# Design review: a nanobody against a betaproteobacterial thioredoxin

The nanobody covers a patch of thioredoxin made of a strand edge, one face of a helix and nearby loops, where hydrophobic side chains mix with arginines and exposed backbone. All structures and outcomes here are computed, not measured.

Target sequence: MTNRIIACLCAAWCDTCSAYRAHFERVAAASPQFAFRWIDIEDEADLLGDIDVENFPTVLVADDGEVLFAGTLRPDPAHLQRVIDVVASGAALAPPENVDAWRALARRLAGIRADRD

Starting nanobody: QVQLVESGGGLVQSGDSLRLSCTASGRLFRNYIIGWYRQAPGKRRELVADILGEDYPMYADSVKGRFTISRDNTKDTVYLQMNSLKPEDTAVYYCNADDLSRGEEYWGKGTQVTVSS

Folding the sequences together gives this model.
């Protein structure tokens, strides 16, 4: 069983995000090996913590609380698929500059909490 | 800012080879998708090949087996080796770089490839 998660960070007021959601969902349907999450940055601000999302869509790919990719993708399903293909092959992508904040989000999405043993 | 300069285009005969080079000014991250598009007169610009990192090339079906893309990060350069050229390969070839960290796209000015029969 995989703990691999793909989360899209977006805002409801963003027209690009609204258009992208259907693409994200189609990729999700084709990629059952990942758990896909759509995260509204305003509705779920507590989940995001210290993450500052400057551009949409921004995507996190994580495995069991470890960050495999975090970055801003063009609103094109081919870019998401490209990232999925590289990650699935086991290739190393460069970590984001603020990797600690992204790792904290990845751990929260995986259900790993500091006060649970 | 990333700026892209293409070189290597020209006029050749059917069956000949050419090598295109795309040199970036600025640092190339492993998370850039860098590749080649082409546009023939009256046609849409189409993907020819791209590469993510050093190991993950993708090719259009029309060029598979004839074209090879490679990346030399020590020289900030991407190469397109074009073998067994056909008149159908005649187009302006554009270098493209997609920064997956920032969601930004950069284009070169293009280089003409003309293949006579």
């Amino acid at each position: 069983m995989t703990n691999r998660i793909i989360a899209c960070l977006c805002a409801a007021w963003c027209d690009t995000c609204s258009a992208y959601r259907a693409h994200f969902e189609r990729v999700a349907a084709a990629s059952p090996q990942f758990a896909f999450r759509w995260i509204d940055i305003e509705d779920e601000a507590d989940l995001l913590g210290d993450i500052d999302v400057e551009n949409f869509p921004t995507v996190l790919v994580a495995d069991d609380g470890e960050v495999l990719f975090a970055g801003t993708l063009r609103p094109d399903p081919a870019h998401l698929q490209r990232v999925i293909d590289v990650v699935a092959s086991g290739a190393a992508l460069a970590p984001p500059e603020n990797v600690d904040a992204w790792r904290a989000l990845a751990r929260r999405l995986a259900g790993i909490r500091a006060d649970r043993d | 800012q990333v700026q892209l300069v293409e070189s290597g285009g020209g006029l050749v005969q059917s069956g000949d080879s050419l090598r295109l080079s795309c040199t970036a000014s600025g640092r190339l991250f492993r998370n850039y998708i860098i590749g080649w598009y082409r546009q023939a007169p009256g046609k849409r610009r189409e993907l020819v090949a791209d590469i993510l990192g050093e190991d993950y090339p993708m090719y259009a079906d029309s060029v598979k087996g004839r074209f090879t893309i490679s990346r030399d990060n020590t020289k900030d350069t991407v190469y397109l080796q074009m073998n067994s050229l056909k008149p159908e390969d005649t187009a302006v070839y554009y270098c493209n770089a997609d920064d997956l960290s920032r969601g930004e796209e950069y284009w070169g000015k293009g280089t003409q490839v003309t293949v006579s029969s």

Numbering is sequential along each chain, with no antibody scheme, and all edits are in the binder. Initially, CDR1 touches the target's Leu93 and Ala94, CDR2 surrounds the target's helical Arg82, and CDR3 pairs with the target's Thr72 backbone and forms salt bridges to its Arg74.

## Mutant 1: Tyr56Phe, Leu100Tyr, Ser101Trp

With these edits, the binder's predicted hold loosens sharply, and no reliable pose emerges. Tyr56 in CDR2 originally rests on the target's Val86 and Ala91, while Leu100 and Ser101 in CDR3 make backbone hydrogen bonds with the target's Thr72. Two bulky rings may crowd that strand edge, but the lost tyrosine hydroxyl could also matter.

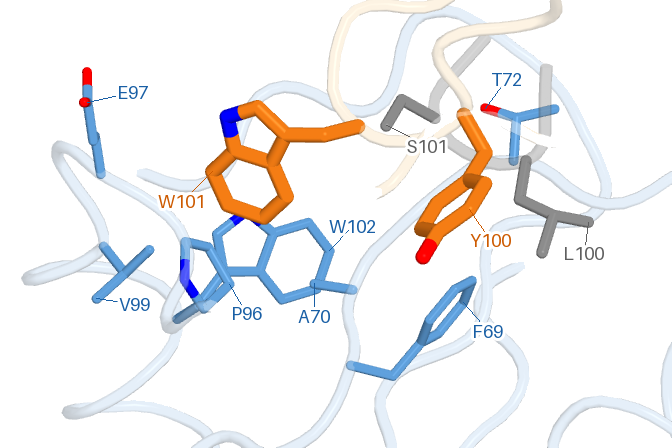
Leu100Tyr and Ser101Trp near the target's Phe69, Ala70 and Thr72, with old side chains gray, new ones orange and target residues blue. These views use one predicted model apiece and draw its polar contacts as dashes; the text follows the consensus of the predictions, so the two can differ.

## Mutant 2: Asn31Lys

Predicted binding after Asn31Lys is far worse than that of the best design so far. This CDR1 asparagine touches the target's Leu93 and Ala94 and hydrogen-bonds to the Ala94 backbone. Lysine leaves the pose uncertain, perhaps because a long, charged chain cannot replace a short amide.

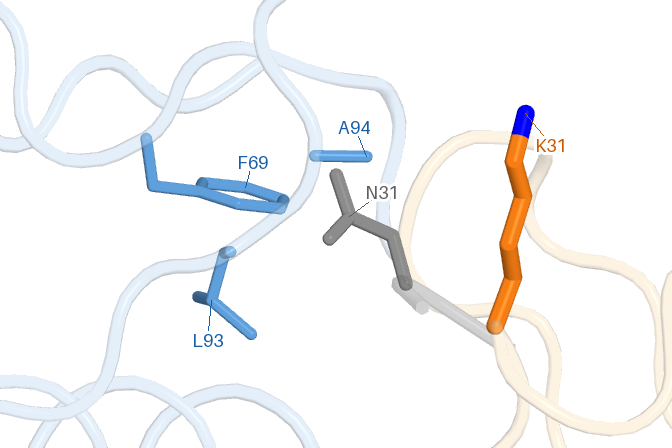
Asn31Lys beside the target's Phe69, Leu93 and Ala94.

## Mutant 3: Ile33Val

Ile33Val likely makes a much poorer binder. Ile33 in CDR1 leans on the target's Arg82, and with one carbon fewer the model finds no dependable placement. The position seems to need reach.

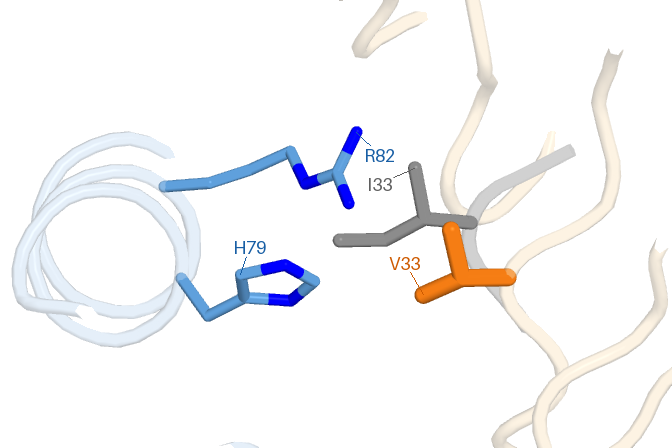
Ile33Val near the target's His79 and Arg82.

## Mutant 4: Ile33Ala

With Ile33Ala, the modelled grip weakens greatly. Alanine removes most of the side chain that meets the target's Arg82, and the pose is again unresolved, consistent with a small residue leaving a gap.

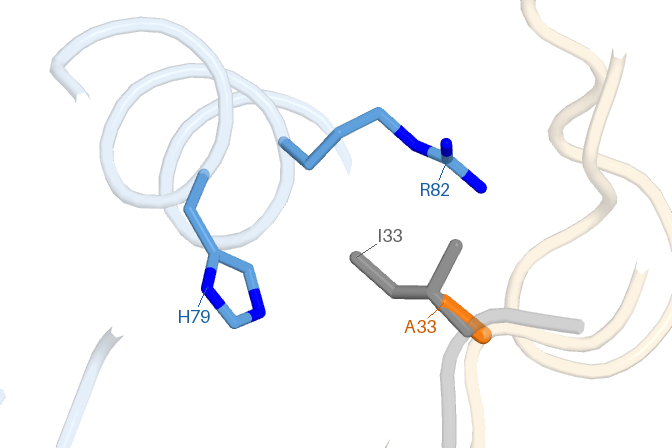
Ile33Ala near the target's His79 and Arg82.

## Mutant 5: Arg30Asn, Asp98Phe, Leu100Asn

Binding after these edits is predicted to be better, and this becomes the best design so far. Arg30 in CDR1 only grazes the target, whereas Asn30 hydrogen-bonds to the backbone of the target's Ala92 and Ala94 and touches Leu93.

In CDR3, Phe98 gives up aspartate's salt bridge to the target's Arg74 and hydrogen bond to His79, instead lying against Thr72, Leu73, Arg74 and His79. Asn100 keeps its contact with the target's Phe69 and its Thr72 backbone pairing, loses Leu73, and adds hydrogen bonds to the Thr72 backbone and His79.

Elsewhere, the binder's Asn96 gains a hydrogen bond to the target's Arg74, while its Asn31 and Ser101 lose theirs. Broader packing and well-placed amides plausibly outweigh the losses, though no edit can be credited alone.

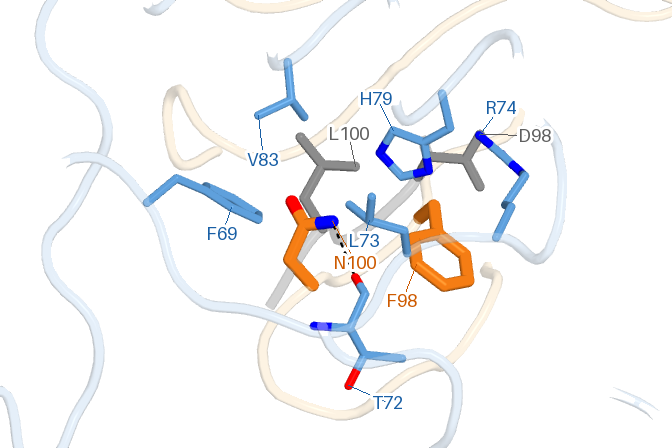
Leu100Asn and Asp98Phe among the target's Phe69, Thr72, Leu73, Arg74 and His79.

## Mutant 6: Tyr56Asn, Glu105Asp

This pair likely makes a better binder, and both edits are carried forward. In CDR2, Asn56 gives up the tyrosine's contacts with the target's Asp85 and Ser89, keeps Val86, and adds a hydrogen bond to Arg82 alongside the existing backbone one. Asp105 in CDR3 preserves the salt bridge to the target's Arg74. The added bond may explain the gain, but the shorter acid could contribute.

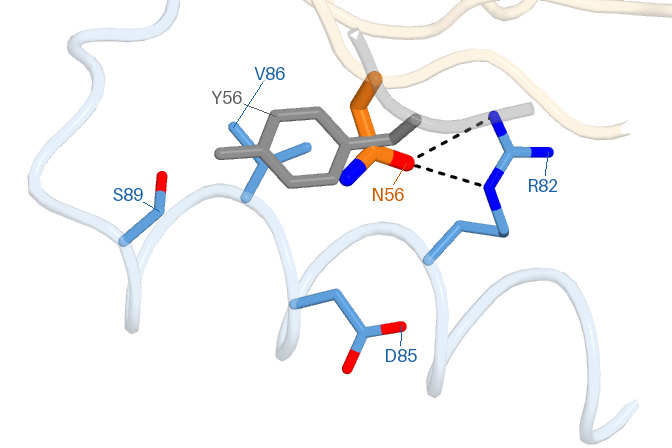
Tyr56Asn beside the target's Arg82, Asp85, Val86 and Ser89.

## Mutant 7: Asn100Gly, Ser101Val

With these edits, the predicted hold loosens. Gly100 still pairs with the target's Thr72 backbone but loses the amide's hydrogen bond and the contact with Phe69. Val101, like the serine, only brushes the target. Backbone pairing alone may be insufficient at position 100, although valine's part is not isolated.

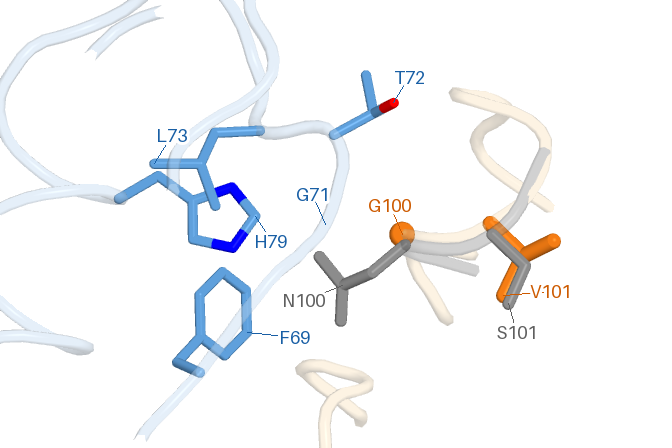
Asn100Gly and Ser101Val near the target's Phe69, Gly71 and Thr72.

## Mutant 8: Met58Val, Phe98Asn, Arg102Lys

Computed binding is far worse than that of the best design so far, with no trustworthy pose. Valine shortens a CDR2 side chain that rests on the target's Arg82, and asparagine removes the ring lying on its Leu73, Arg74 and His79. Arg102 in CDR3 bonds to the target's Asn55 through backbone, which lysine retains, so lost packing seems the likelier cause.

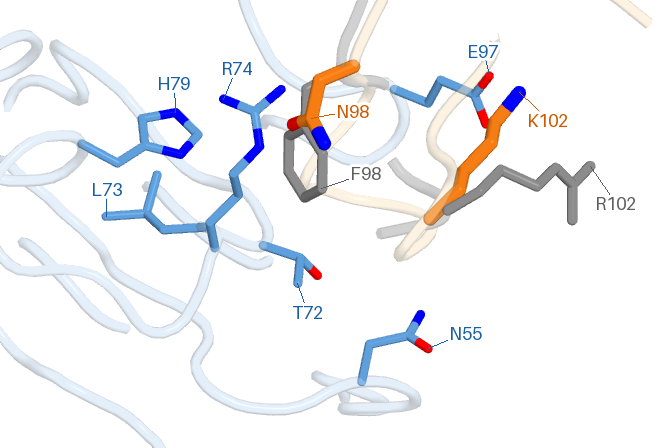
Phe98Asn and Arg102Lys, laid onto the earlier pose, near the target's Asn55, Leu73, Arg74 and His79.

## Mutant 9: Ile33Leu

Ile33Leu likely makes a better binder and joins the best design so far. Both side chains touch the target's His79, and the binder's Phe98 regains a contact with the target's Thr72 that lapsed in mutant 6. Leucine keeps isoleucine's size but branches farther from the backbone, which may let its neighbors settle more snugly.

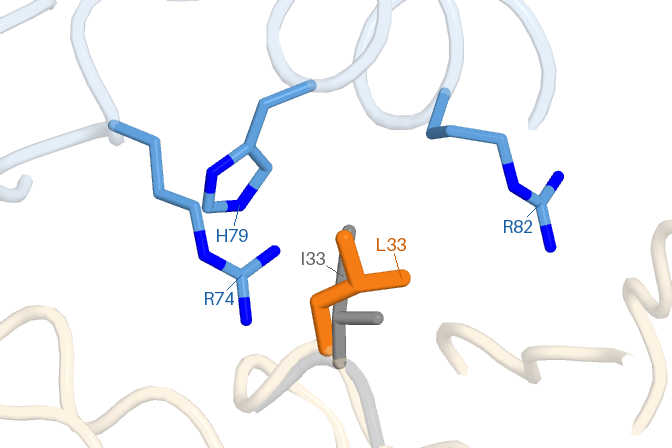
Ile33Leu beside the target's Arg74, His79 and Arg82.

## Mutant 10: Asn30Asp, Glu54Asp, Phe98Leu

With these edits, the expected hold slackens markedly. Asp30 still touches the target's Leu93 but loses the bonds to Ala92 and Ala94, plausibly because a carboxylate cannot donate hydrogen bonds. The binder's Asn31 also lets go of the target's Ala94, a bond it had recovered. Of the ring's target partners, Leu98 keeps only Arg74. Position 54 in CDR2 makes no lasting contact either way.

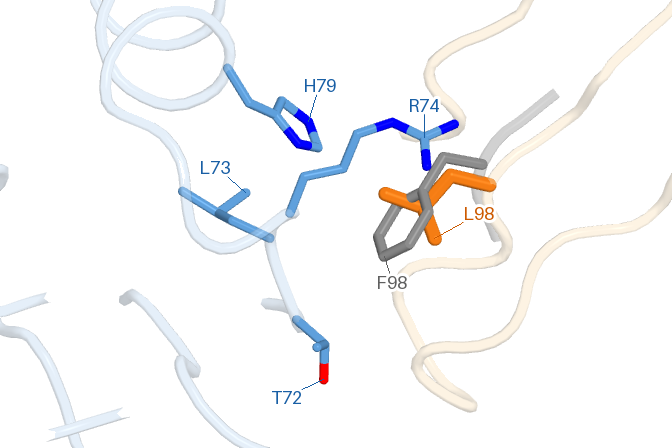
Phe98Leu near the target's Thr72, Leu73, Arg74 and His79.

## Mutant 11: Gly53Asp, Asn96Glu, Phe98Met

Predicted binding is far worse, and the binder has no settled placement. Aspartate puts a charge where CDR2 skims the target's hydrophobic Leu93, and methionine replaces the flat ring at 98. Glutamate might seem a natural partner for the target's Arg74, to which Asn96 bonds, but any benefit is hidden in this combination.

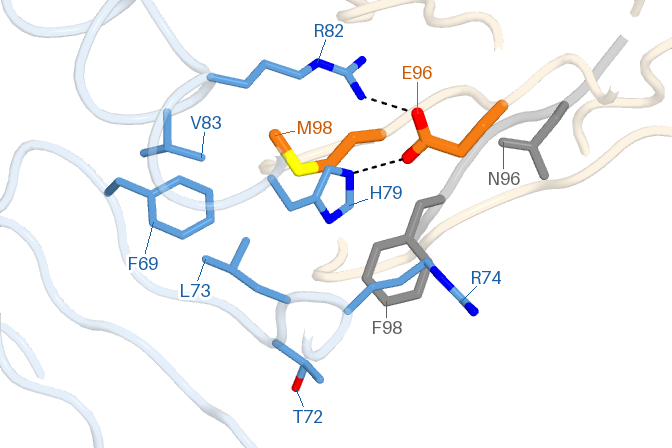
Phe98Met and Asn96Glu near the target's Leu73, Arg74 and His79.

## Mutant 12: Ile51Glu, Phe98Met, Arg102Lys

This combination likely makes a much poorer binder, and it adopts a different pose. Met98 meets the target's Arg82 instead of the surface around Arg74. Lys102 loses the bond to the target's Asn55, and Glu51 in CDR2 loses isoleucine's faint contact with Arg82. Losing the ring may unseat CDR3, or a charge at the normally inward-facing position 51 may disturb the nanobody itself.

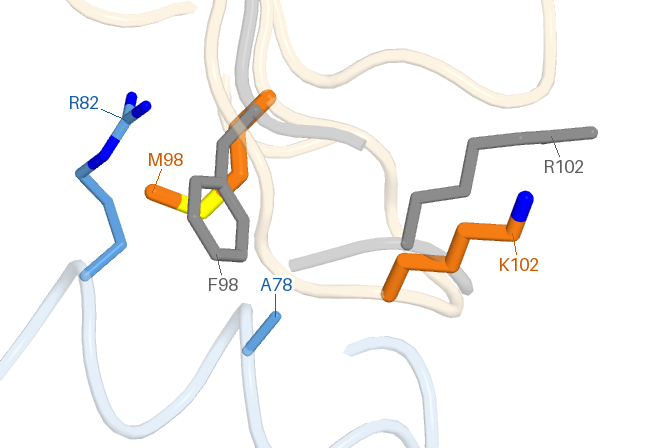
Phe98Met and Arg102Lys, with the old binder laid onto the new pose, and the target's Ala78 and Arg82.

## Mutant 13: Asn30Leu, Leu33Pro

With these edits, the modelled hold loosens considerably. Leu30 has no amide to bond with the target's Ala92 and Ala94 and makes no stable contact. Pro33 leaves the target's His79 and only grazes Arg74. The binder's Asn31 and Arg102 lose hydrogen bonds too, suggesting a wider disturbance, possibly from proline's rigid backbone.

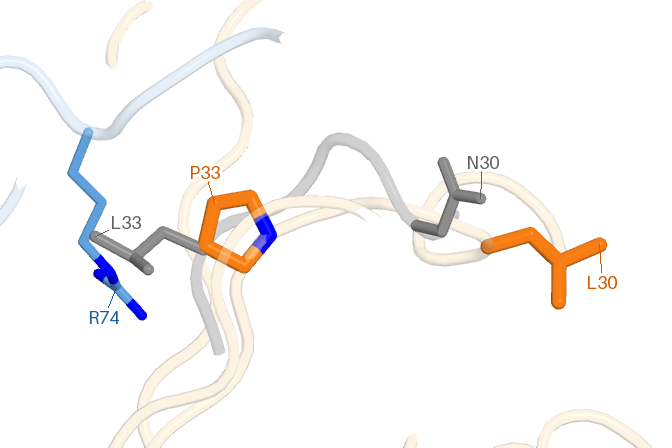
Asn30Leu and Leu33Pro, with the old binder laid onto the new pose, and the target's Arg74.

## Mutant 14: Leu33Asp, Leu52Gln, Met58Lys

Binding is computed to be far worse, with no credible pose. All the replaced side chains lie on the target's helix: Leu33 on His79, Met58 on Arg82, and Leu52 in CDR2 on Arg82, Val83 and Val86 as well as the loop's Leu93. Polar replacements probably spoil this hydrophobic cover, and lysine may repel Arg82.

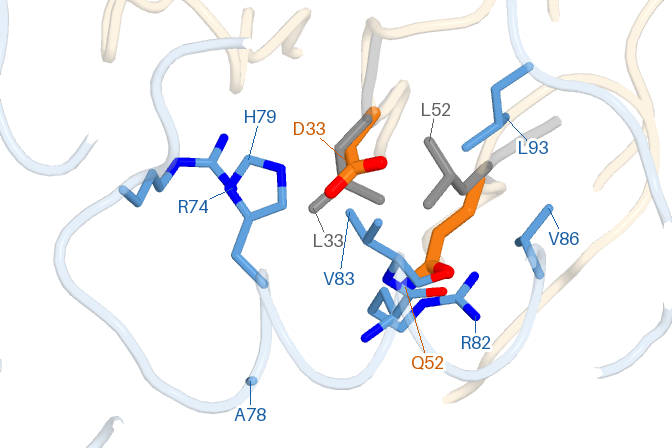
Leu52Gln and Leu33Asp, laid onto the earlier pose, near the target's His79, Arg82, Val83, Val86 and Leu93.

## Mutant 15: Leu33Arg, Asn100Leu

This pair likely makes a far poorer binder, and its placement is uncertain. Arginine brings positive charge to the target's His79, near its Arg74 and Arg82. Leucine replaces an amide fitted against the target's Phe69, Gly71 and Thr72. Since the starting design accommodates Leu100, arginine is the stronger suspect.

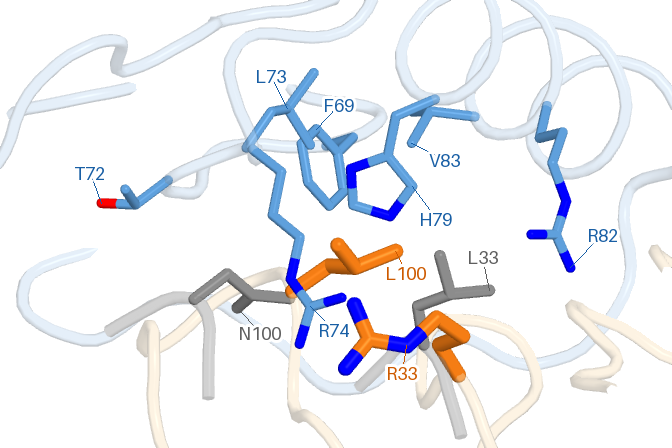
Asn100Leu and Leu33Arg near the target's Phe69, Thr72, Arg74, His79 and Arg82.

## Mutant 16: Leu33Gln, Gly53Arg

With these edits, the predicted hold weakens sharply. Gln33 keeps touching the target's His79 and adds a hydrogen bond to it. Arg53, where glycine hardly reached the target, spreads over its Val86, Ala91 and Leu93 and bonds to the Ala92 backbone. The binder's Asn31 loses its bond to the target's Ala94, and Asn100 its contact with Gly71. These contacts do not explain so large a drop, though burying polar groups may be costly.

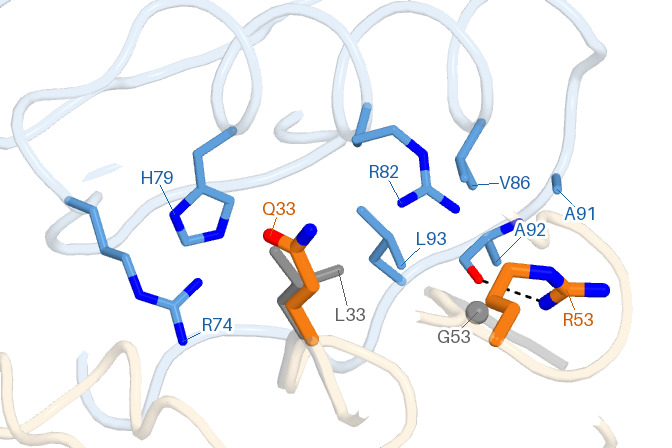
Leu33Gln and Gly53Arg near the target's His79, Val86, Ala91, Ala92 and Leu93.

## The resulting design

Mutant 9 is the best overall, carrying Arg30Asn, Ile33Leu, Tyr56Asn, Asp98Phe, Leu100Asn and Glu105Asp. It is predicted to bind far better than the start, with a confidently modelled interface.

Final nanobody: QVQLVESGGGLVQSGDSLRLSCTASGRLFNNYLIGWYRQAPGKRRELVADILGEDNPMYADSVKGRFTISRDNTKDTVYLQMNSLKPEDTAVYYCNAFDNSRGEDYWGKGTQVTVSS

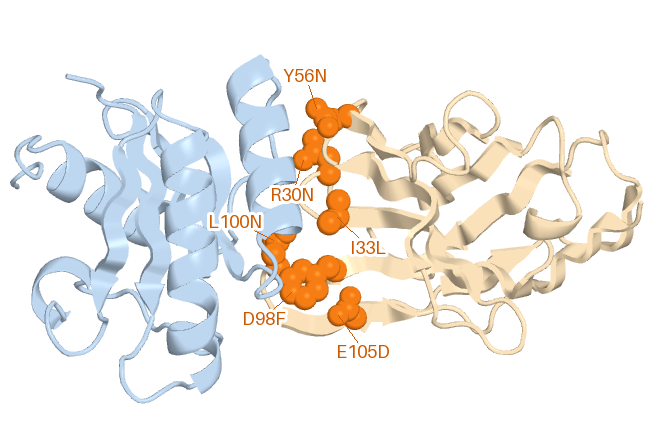
The final complex, with the target pale blue, the binder pale orange and side chains that differ from the start as orange spheres.

## What this target wants

On the target's helix, the predictions favor hydrophobic cover from the binder's Leu33, Leu52 and Met58, with Asp50 and Asn56 as polar partners for the target's Arg82. Around the target's Arg74, they favor an aromatic ring at binder position 98, supported by Asn96 and an acid at 105. Exposed backbone suits short amides: the binder's Asn30 and Asn31 at the target's Ala92 to Ala94, and Asn100 at its Thr72.

Single edits argue against shrinking binder position 33 or placing lysine at 31. Combined edits argue, less firmly, against polar residues or proline at 33, charge at 53, and giving up Asn30 or Phe98. Added contacts alone do not ensure better predicted binding.